# Mutating a minibinder against a Thalassobium efflux protein

The starting design was a helical minibinder of 78 residues, modelled against a helical patch on an outer membrane efflux protein from Thalassobium sp. R2A62.

Target, possibly a single domain: MKVEAESSRAVASAIAARAGYLPGVSLTGAVGSGGSRANIGVSADNGYGWGKGASLKAIEAEEAAAAARVGQSREDANRVLRSLEAQLASLNTQQGERESIAAQAKANFELFDEQYRAGQRTVMDVISVYETHLDTQADAAVVKYQKARVRLAIANERGTLVEGERI

Starting design: SARKELMSIIAIAAFASTLAAAGGPEDLDKIEELYENAIEQLKDYAKKHGIDDEDVKNKLSLYENRLEAVRKKKKKLQ

Backbone model:
Amino acid sequence: MKVEAESSRAVASAIAARAGYLPGVSLTGAVGSGGSRANIGVSADNGYGWGKGASLKAIEAEEAAAAARVGQSREDANRVLRSLEAQLASLNTQQGERESIAAQAKANFELFDEQYRAGQRTVMDVISVYETHLDTQADAAVVKYQKARVRLAIANERGTLVEGERI
Amino acid sequence: SARKELMSIIAIAAFASTLAAAGGPEDLDKIEELYENAIEQLKDYAKKHGIDDEDVKNKLSLYENRLEAVRKKKKKLQ
Repeated sequence: MKVEAESSRAVASAIAARAGYLPGVSLTGAVGSGGSRANIGVSADNGYGWGKGASLKAIEAEEAAAAARVGQSREDANRVLRSLEAQLASLNTQQGERESIAAQAKANFELFDEQYRAGQRTVMDVISVYETHLDTQADAAVVKYQKARVRLAIANERGTLVEGERI
Repeated sequence: SARKELMSIIAIAAFASTLAAAGGPEDLDKIEELYENAIEQLKDYAKKHGIDDEDVKNKLSLYENRLEAVRKKKKKLQ
């Protein structure tokens, strides 16, 4: 009974410590301390190193510091928001360009693959355009990920501004 | 088929390259693993199909150079 209660308390403490790495929790407002992305709302932090945790944590730390300061911090938050919105506009343009290039590369690969099956292309011809297709697809996917990250940062920044502007 | 085998190998190396371009230091172990896998499969592909093709040799050399670069980065961070 007593040992089980202490074990439950230890598990609860471990869960609370992990929760401290969540974005938006007061400990995660100090965020860099644990190094872990902690968690629930930040699943993309993960293993393949999109660099998300560091960039997002930097934006969240700036936002948390802004929230902790007096009203002059509001101009800093607006500057951050305008910068993020400019990044988003740039990424929207890049996305269109990358998706168009990826579609063309895909169509070229499909054409070369068909020509290979008809005896008109070598296997290495097909492999070359396949490589280009994969590269352009990856480029488009990276831009989509970057857009999603910036949109999340904008939403986060706007939440802070709305709290400060309570009517 | 031989084409499909080679396409699979290229996809592994492309994923490694994408991760190297978009990722950070925490991904170096995975990038190394991917290039090692692609190199091993490309060597097996060449041996299985009796290929002494200059294009395959060039691609193998490219992947080996990229693997070496990843290993130097890992060593530098240790």

The binder's first helix laid Arg3, Leu6, Met7, Ile10 and Ala14 along the target. From its third helix, Asp55 rested on target Met124 and Lys59 formed a salt bridge with target Glu131. All structures and binding effects here were computed, and none was measured. Each trial mutated the working design, the best binder up to that point.

## Trial 1: A11L and D53E

Ala11 grazed target Tyr130 and Leu134, and Asp53, in a loop, grazed target Met124. The pair left predicted affinity greatly diminished, with no reliable pose. Leucine may have been too bulky at the interface edge.

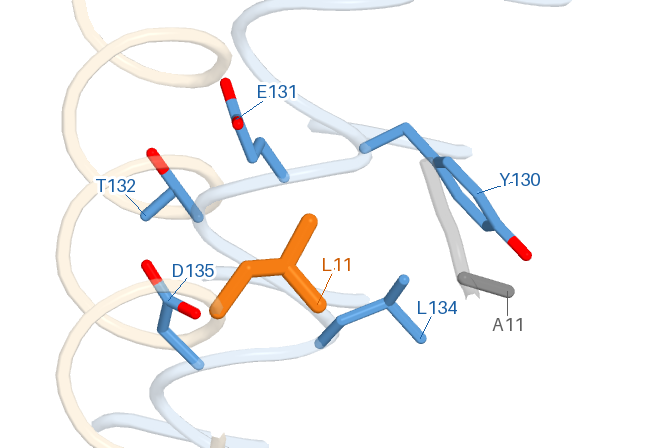
A11L overlaid on the earlier pose near Tyr130 and Leu134, with the old side chain gray, the new one orange and target residues blue. Here and below, any dashes link polar atoms that lie close in one sampled model; the text follows the consensus of the predictions, so the two can differ.

## Trial 2: R3E and I10V

Arg3 paired with target Asp113 and lay on Tyr116 and Val123, near the like-charged Arg117. Ile10 touched target Ile127, Tyr130 and Glu131. The model indicated a probable improvement, and this became the working design.

Glu3 kept the packing and removed the positive charge near Arg117, though it now faced the negative Asp113. Val10 kept Tyr130 and Glu131. The smaller side chain may have seated the helix better, but neither mutation was tested alone.

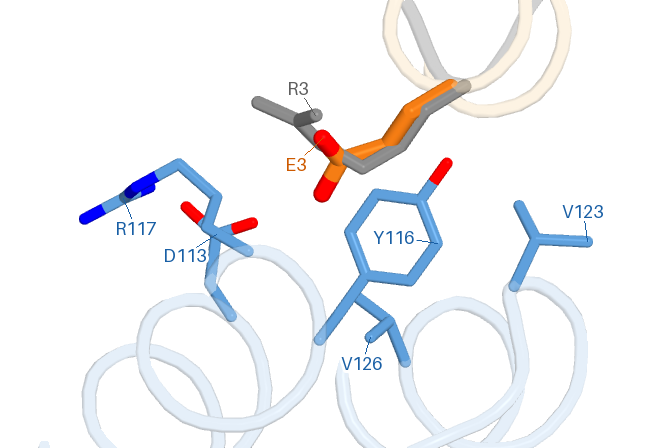
R3E beside target Asp113, Tyr116, Arg117 and Val123.

## Trial 3: L6S and A22V

Leu6 lay against target Val123 and Ile127, while Ala22 had no steady contact. Judged against the working design, the pair conferred much weaker predicted binding, and no dependable pose emerged. Small, polar serine probably left that hydrophobic patch uncovered.

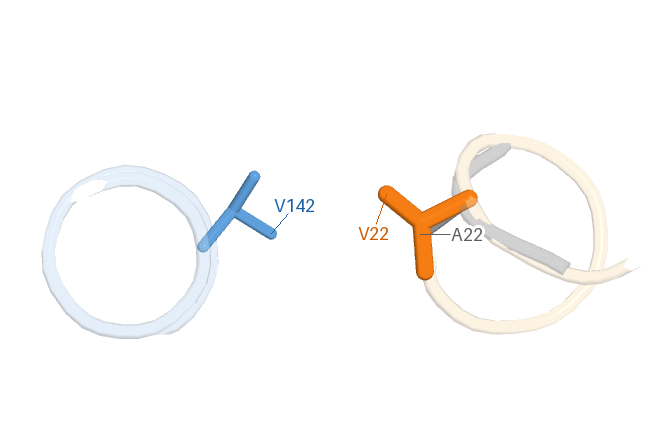
A22V overlaid on the earlier pose near target Val142.

## Trial 4: A20R and K59I

Ala20 had no lasting contact, and Lys59 paired with target Glu131. The computed verdict was strongly detrimental, and the binder could not be placed with confidence. Isoleucine cannot form a salt bridge, a plausible cause, although Arg20 may have contributed.

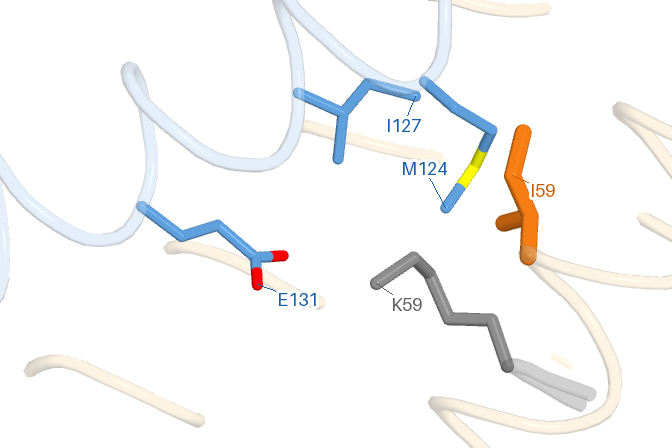
K59I near target Met124, Ile127 and Glu131.

## Trial 5: M7G and D53S

Met7 nestled against target Phe109, Ile127 and Tyr130, and Asp53 brushed target Met124. In simulations, the variant bound far less favorably and found no convincing pose. Glycine removes the side chain and tends to loosen helices, either of which could explain this.

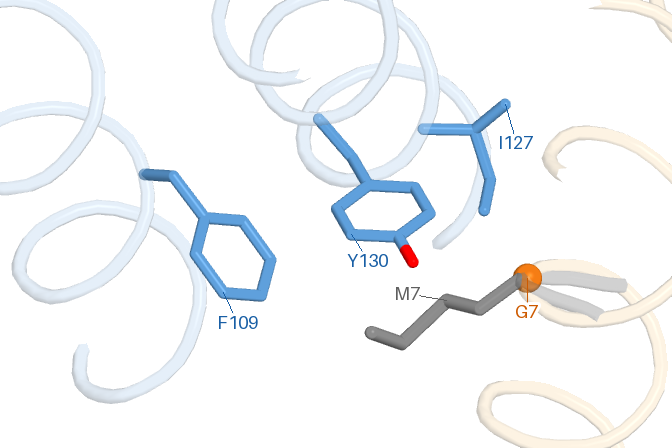
M7G overlaid on the earlier pose by target Phe109, Ile127 and Tyr130.

## Trial 6: M7F and D53F

The same methionine and loop aspartate both became phenylalanine. Predicted binding was greatly weakened, again without a trustworthy pose. A rigid ring may not fit among target Phe109, Ile127 and Tyr130 as flexible methionine did, though the loop mutation clouded the cause.

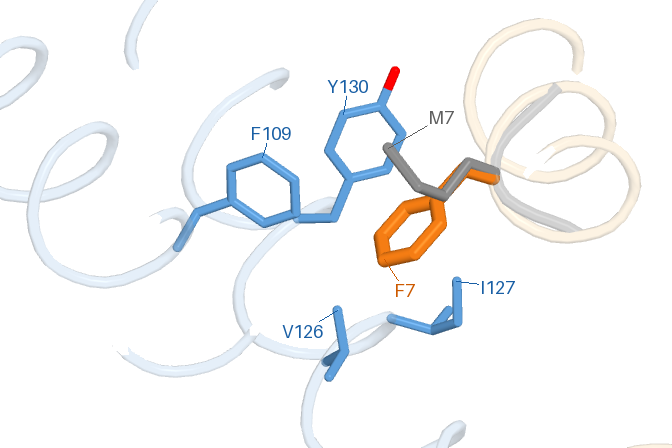
M7F overlaid on the earlier pose by target Phe109, Ile127 and Tyr130.

## Trial 7: L6W and A11P

Leu6 covered target Val123 and Ile127, and Ala11 skimmed target Tyr130 and Leu134. Computed affinity fell far below the working design's, leaving the pose unresolved. Tryptophan may have crowded the patch, and proline probably disrupted the helix.

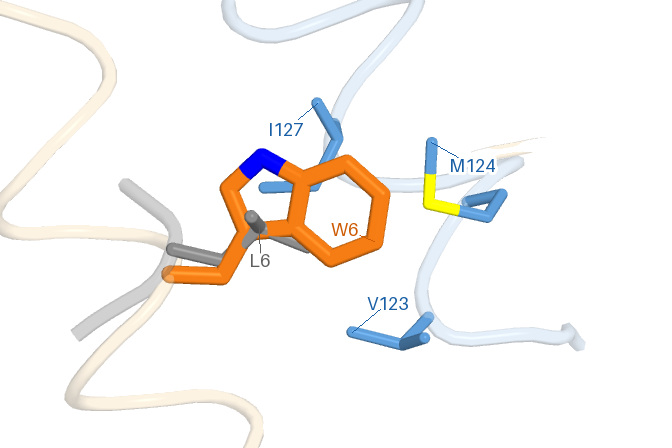
L6W overlaid on the earlier pose by target Val123, Met124 and Ile127.

## Trial 8: E3Y and K59Y

Glu3 lay on target Tyr116 and Val123 near Asp113, and Lys59 paired with target Glu131. The prediction was a probable impairment.

The binder shifted. Tyr3 hydrogen-bonded to Asp113 and added target Val126 to its packing, while Tyr59 touched target Ile127 and hydrogen-bonded to Glu131. These gains apparently did not offset the lost salt bridge or the altered seating.

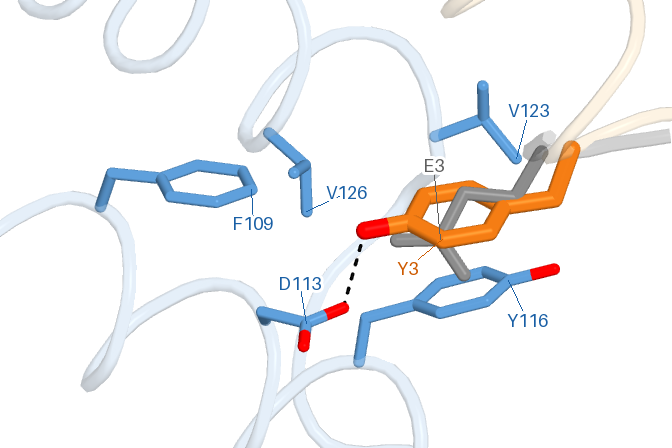
E3Y among target Asp113, Tyr116, Val123 and Val126.

## Trial 9: M7L and V10Y

Met7 contacted target Phe109, Ile127 and Tyr130, and Val10 met target Tyr130 and Glu131. Against the working design, the pair gave sharply diminished modelled binding and no credible pose. Tyrosine was perhaps too large for position 10, and branched leucine may have fitted less well than methionine.

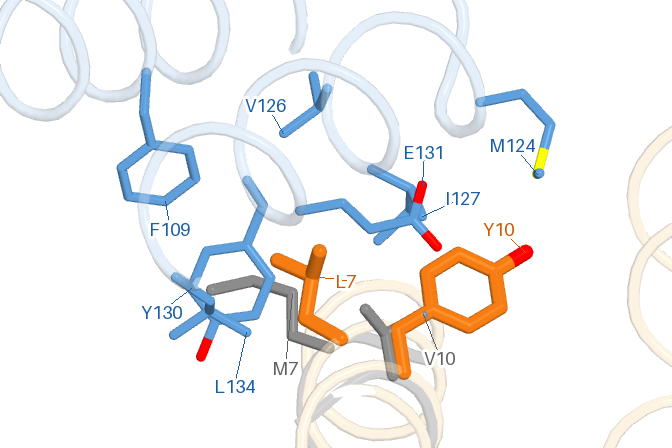
M7L and V10Y overlaid on the earlier pose by target Phe109, Ile127, Tyr130 and Glu131.

## Trial 10: A14V and F15N

Ala14 touched target Leu134, while Phe15 had no consistent contact. The computed verdict was beneficial, and both mutations entered the working design.

Val14 reached target Asp135 as well as Leu134, and Asn15 stayed off the target. The pose moved, and binder Tyr63 gained a hydrogen bond to target Glu131. Valine plausibly filled spare room, although Asn15 could also have influenced the seating.

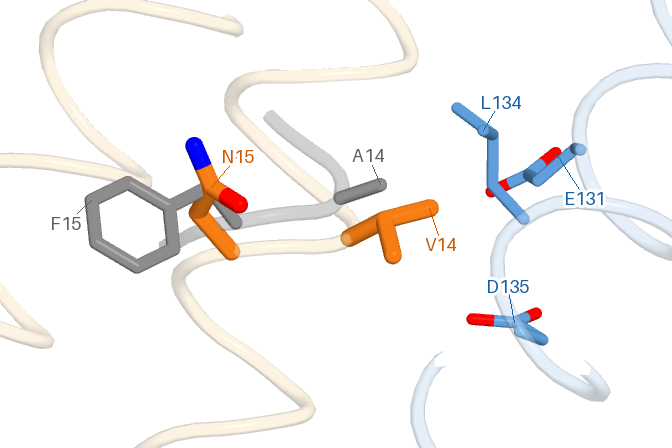
A14V and F15N, with target Glu131, Leu134 and Asp135.

## Trial 11: E3D and V10I

Glu3 rested on target Tyr116 and Val123, and Val10 on target Tyr130 and Glu131. The simulated variant bound much less favorably than the working design.

Asp3 only grazed Val123 and Ile127, and Ile10 traded Tyr130 for Ile127. In the shifted pose, binder Leu6 lost Val123 and binder Tyr63 lost Glu131. Aspartate kept the charge but was probably too short to pack as glutamate had.

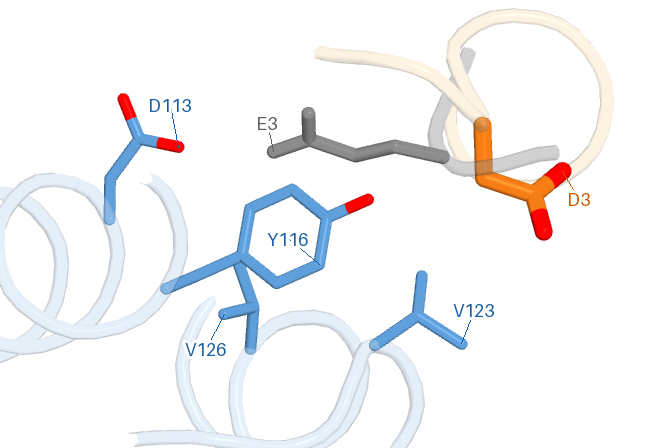
E3D near target Asp113, Tyr116 and Val123.

## Trial 12: A22G and K59I

Ala22 now touched target Val142, and Lys59 still paired with target Glu131. The binding prediction was severely weakened, with no settled pose. Glycine removed the methyl group facing Val142, but K59I had now fared badly with different partners, pointing to the lost salt bridge.

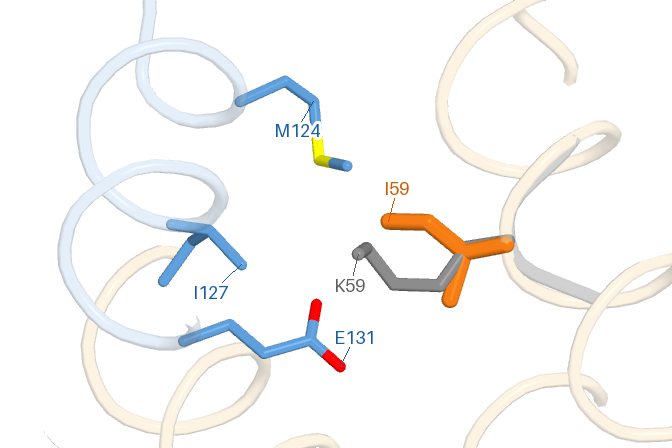
K59I overlaid on the earlier pose by target Met124, Ile127 and Glu131.

## Trial 13: A22P and Y63M

Ala22 sat against target Val142, and Tyr63 hydrogen-bonded to target Glu131. Predicted affinity was diminished. Neither new residue held a steady contact, probably because methionine lacks the hydroxyl and proline can distort a helix.

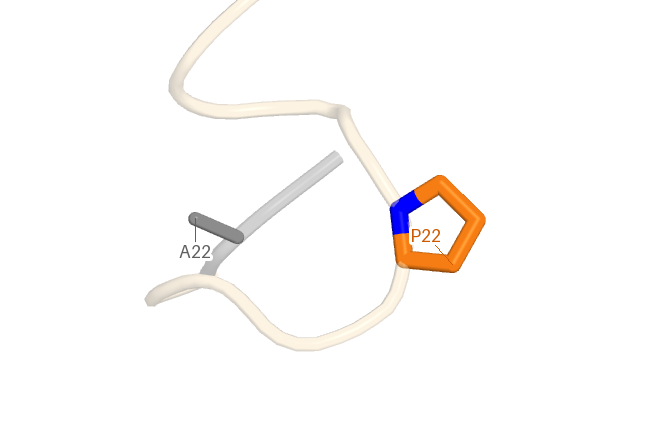
A22P, with the old binder overlaid on the new pose and no target residue close enough to draw.

## Trial 14: A2S and V14I

Ala2 brushed target Val123, and Val14 met target Leu134 and Asp135. The model pointed to a probable loss of binding.

Ser2 lost its contact, Ile14 exchanged Asp135 for Glu131, and the pose shifted, breaking binder Tyr63's hydrogen bond. Isoleucine may have overfilled a space suited to valine.

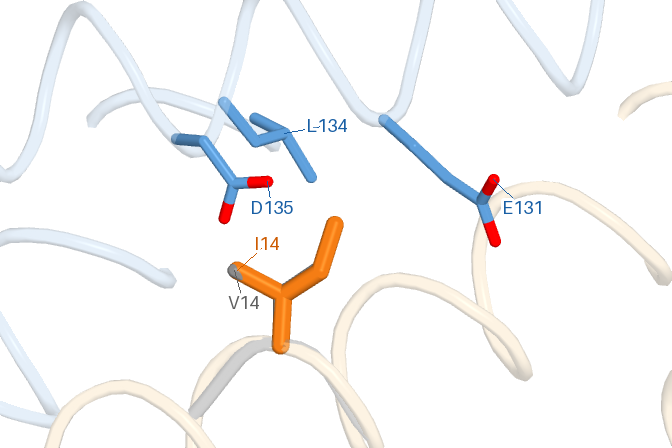
V14I near target Glu131, Leu134 and Asp135, with the old binder overlaid on the new pose.

## Trial 15: E3R and L6K

Glu3 touched target Tyr116 and Val123, and Leu6 covered target Val123 and Ile127. Compared with the working design, the pair conferred far poorer predicted binding.

Arg3 regained the Asp113 salt bridge, but the binder shifted and both Arg3 and its neighbor Lys4 lay near target Arg117. Lys6 kept only Ile127. Binder Val14, Val56 and Tyr63 lost target Asp135, Met124 and Glu131, respectively. Repulsion and a charge on the hydrophobic patch likely outweighed the bridge.

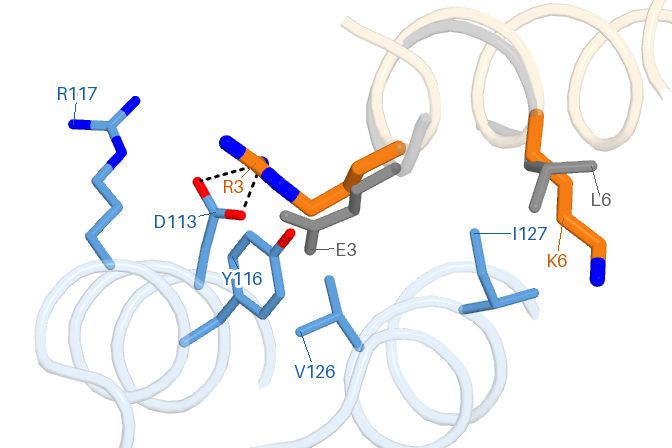
E3R and L6K near target Asp113, Tyr116, Arg117 and Ile127, with the old binder overlaid on the new pose.

## Trial 16: A21S and I31V

Neither Ala21, in the first helix, nor Ile31, in the second, contacted the target steadily. The computed verdict was beneficial, and both mutations were kept. Ser21 and Val31 also stayed off the target, so contacts did not explain the gain.

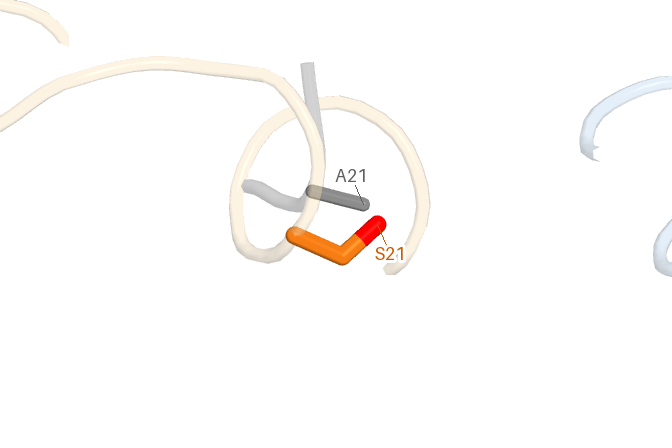
A21S, with no target residue close enough to draw.

## The resulting design

The best design overall carried R3E, I10V, A14V, F15N, A21S and I31V. It was predicted to bind far better than the start, with a confidently modelled interface.

Final sequence: SAEKELMSIVAIAVNASTLASAGGPEDLDKVEELYENAIEQLKDYAKKHGIDDEDVKNKLSLYENRLEAVRKKKKKLQ

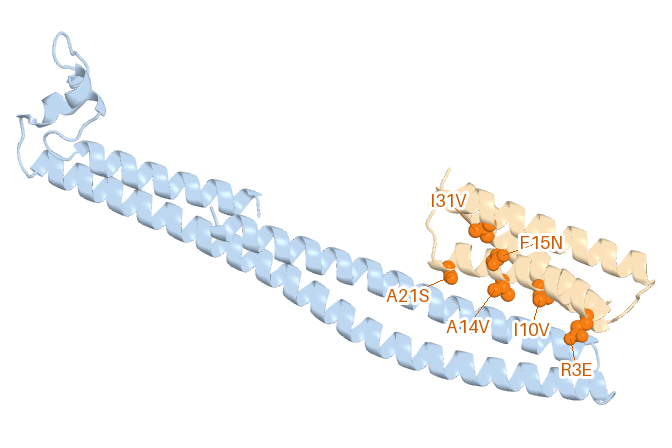
The whole final complex, with the target pale blue, the binder pale orange and side chains that differ from the start as orange spheres.

## What the target wants

The predictions favored closely fitted hydrophobic side chains along the first helix: Leu6 on target Val123 and Ile127, Met7 on Phe109 and Tyr130, Val10 on Ile127, Tyr130 and Glu131, and Val14 on Leu134 and Asp135. Binder Thr18 and Ala22 extended this strip to target Ala138 and Val142. At position 3, glutamate was favored, long enough to reach target Tyr116 and Val123 without bringing positive charge near Arg117.

On the third helix, they favored Lys59 and Tyr63 as salt-bridge and hydrogen-bond partners for target Glu131, with binder Asp55, Val56 and Lys59 covering target Met124.

They disfavored aromatic rings at positions 6, 7 and 10, polar residues at 6, glycine or proline in the first helix, and loss of Lys59. Because mutations came in pairs, these single-position preferences remained inferences.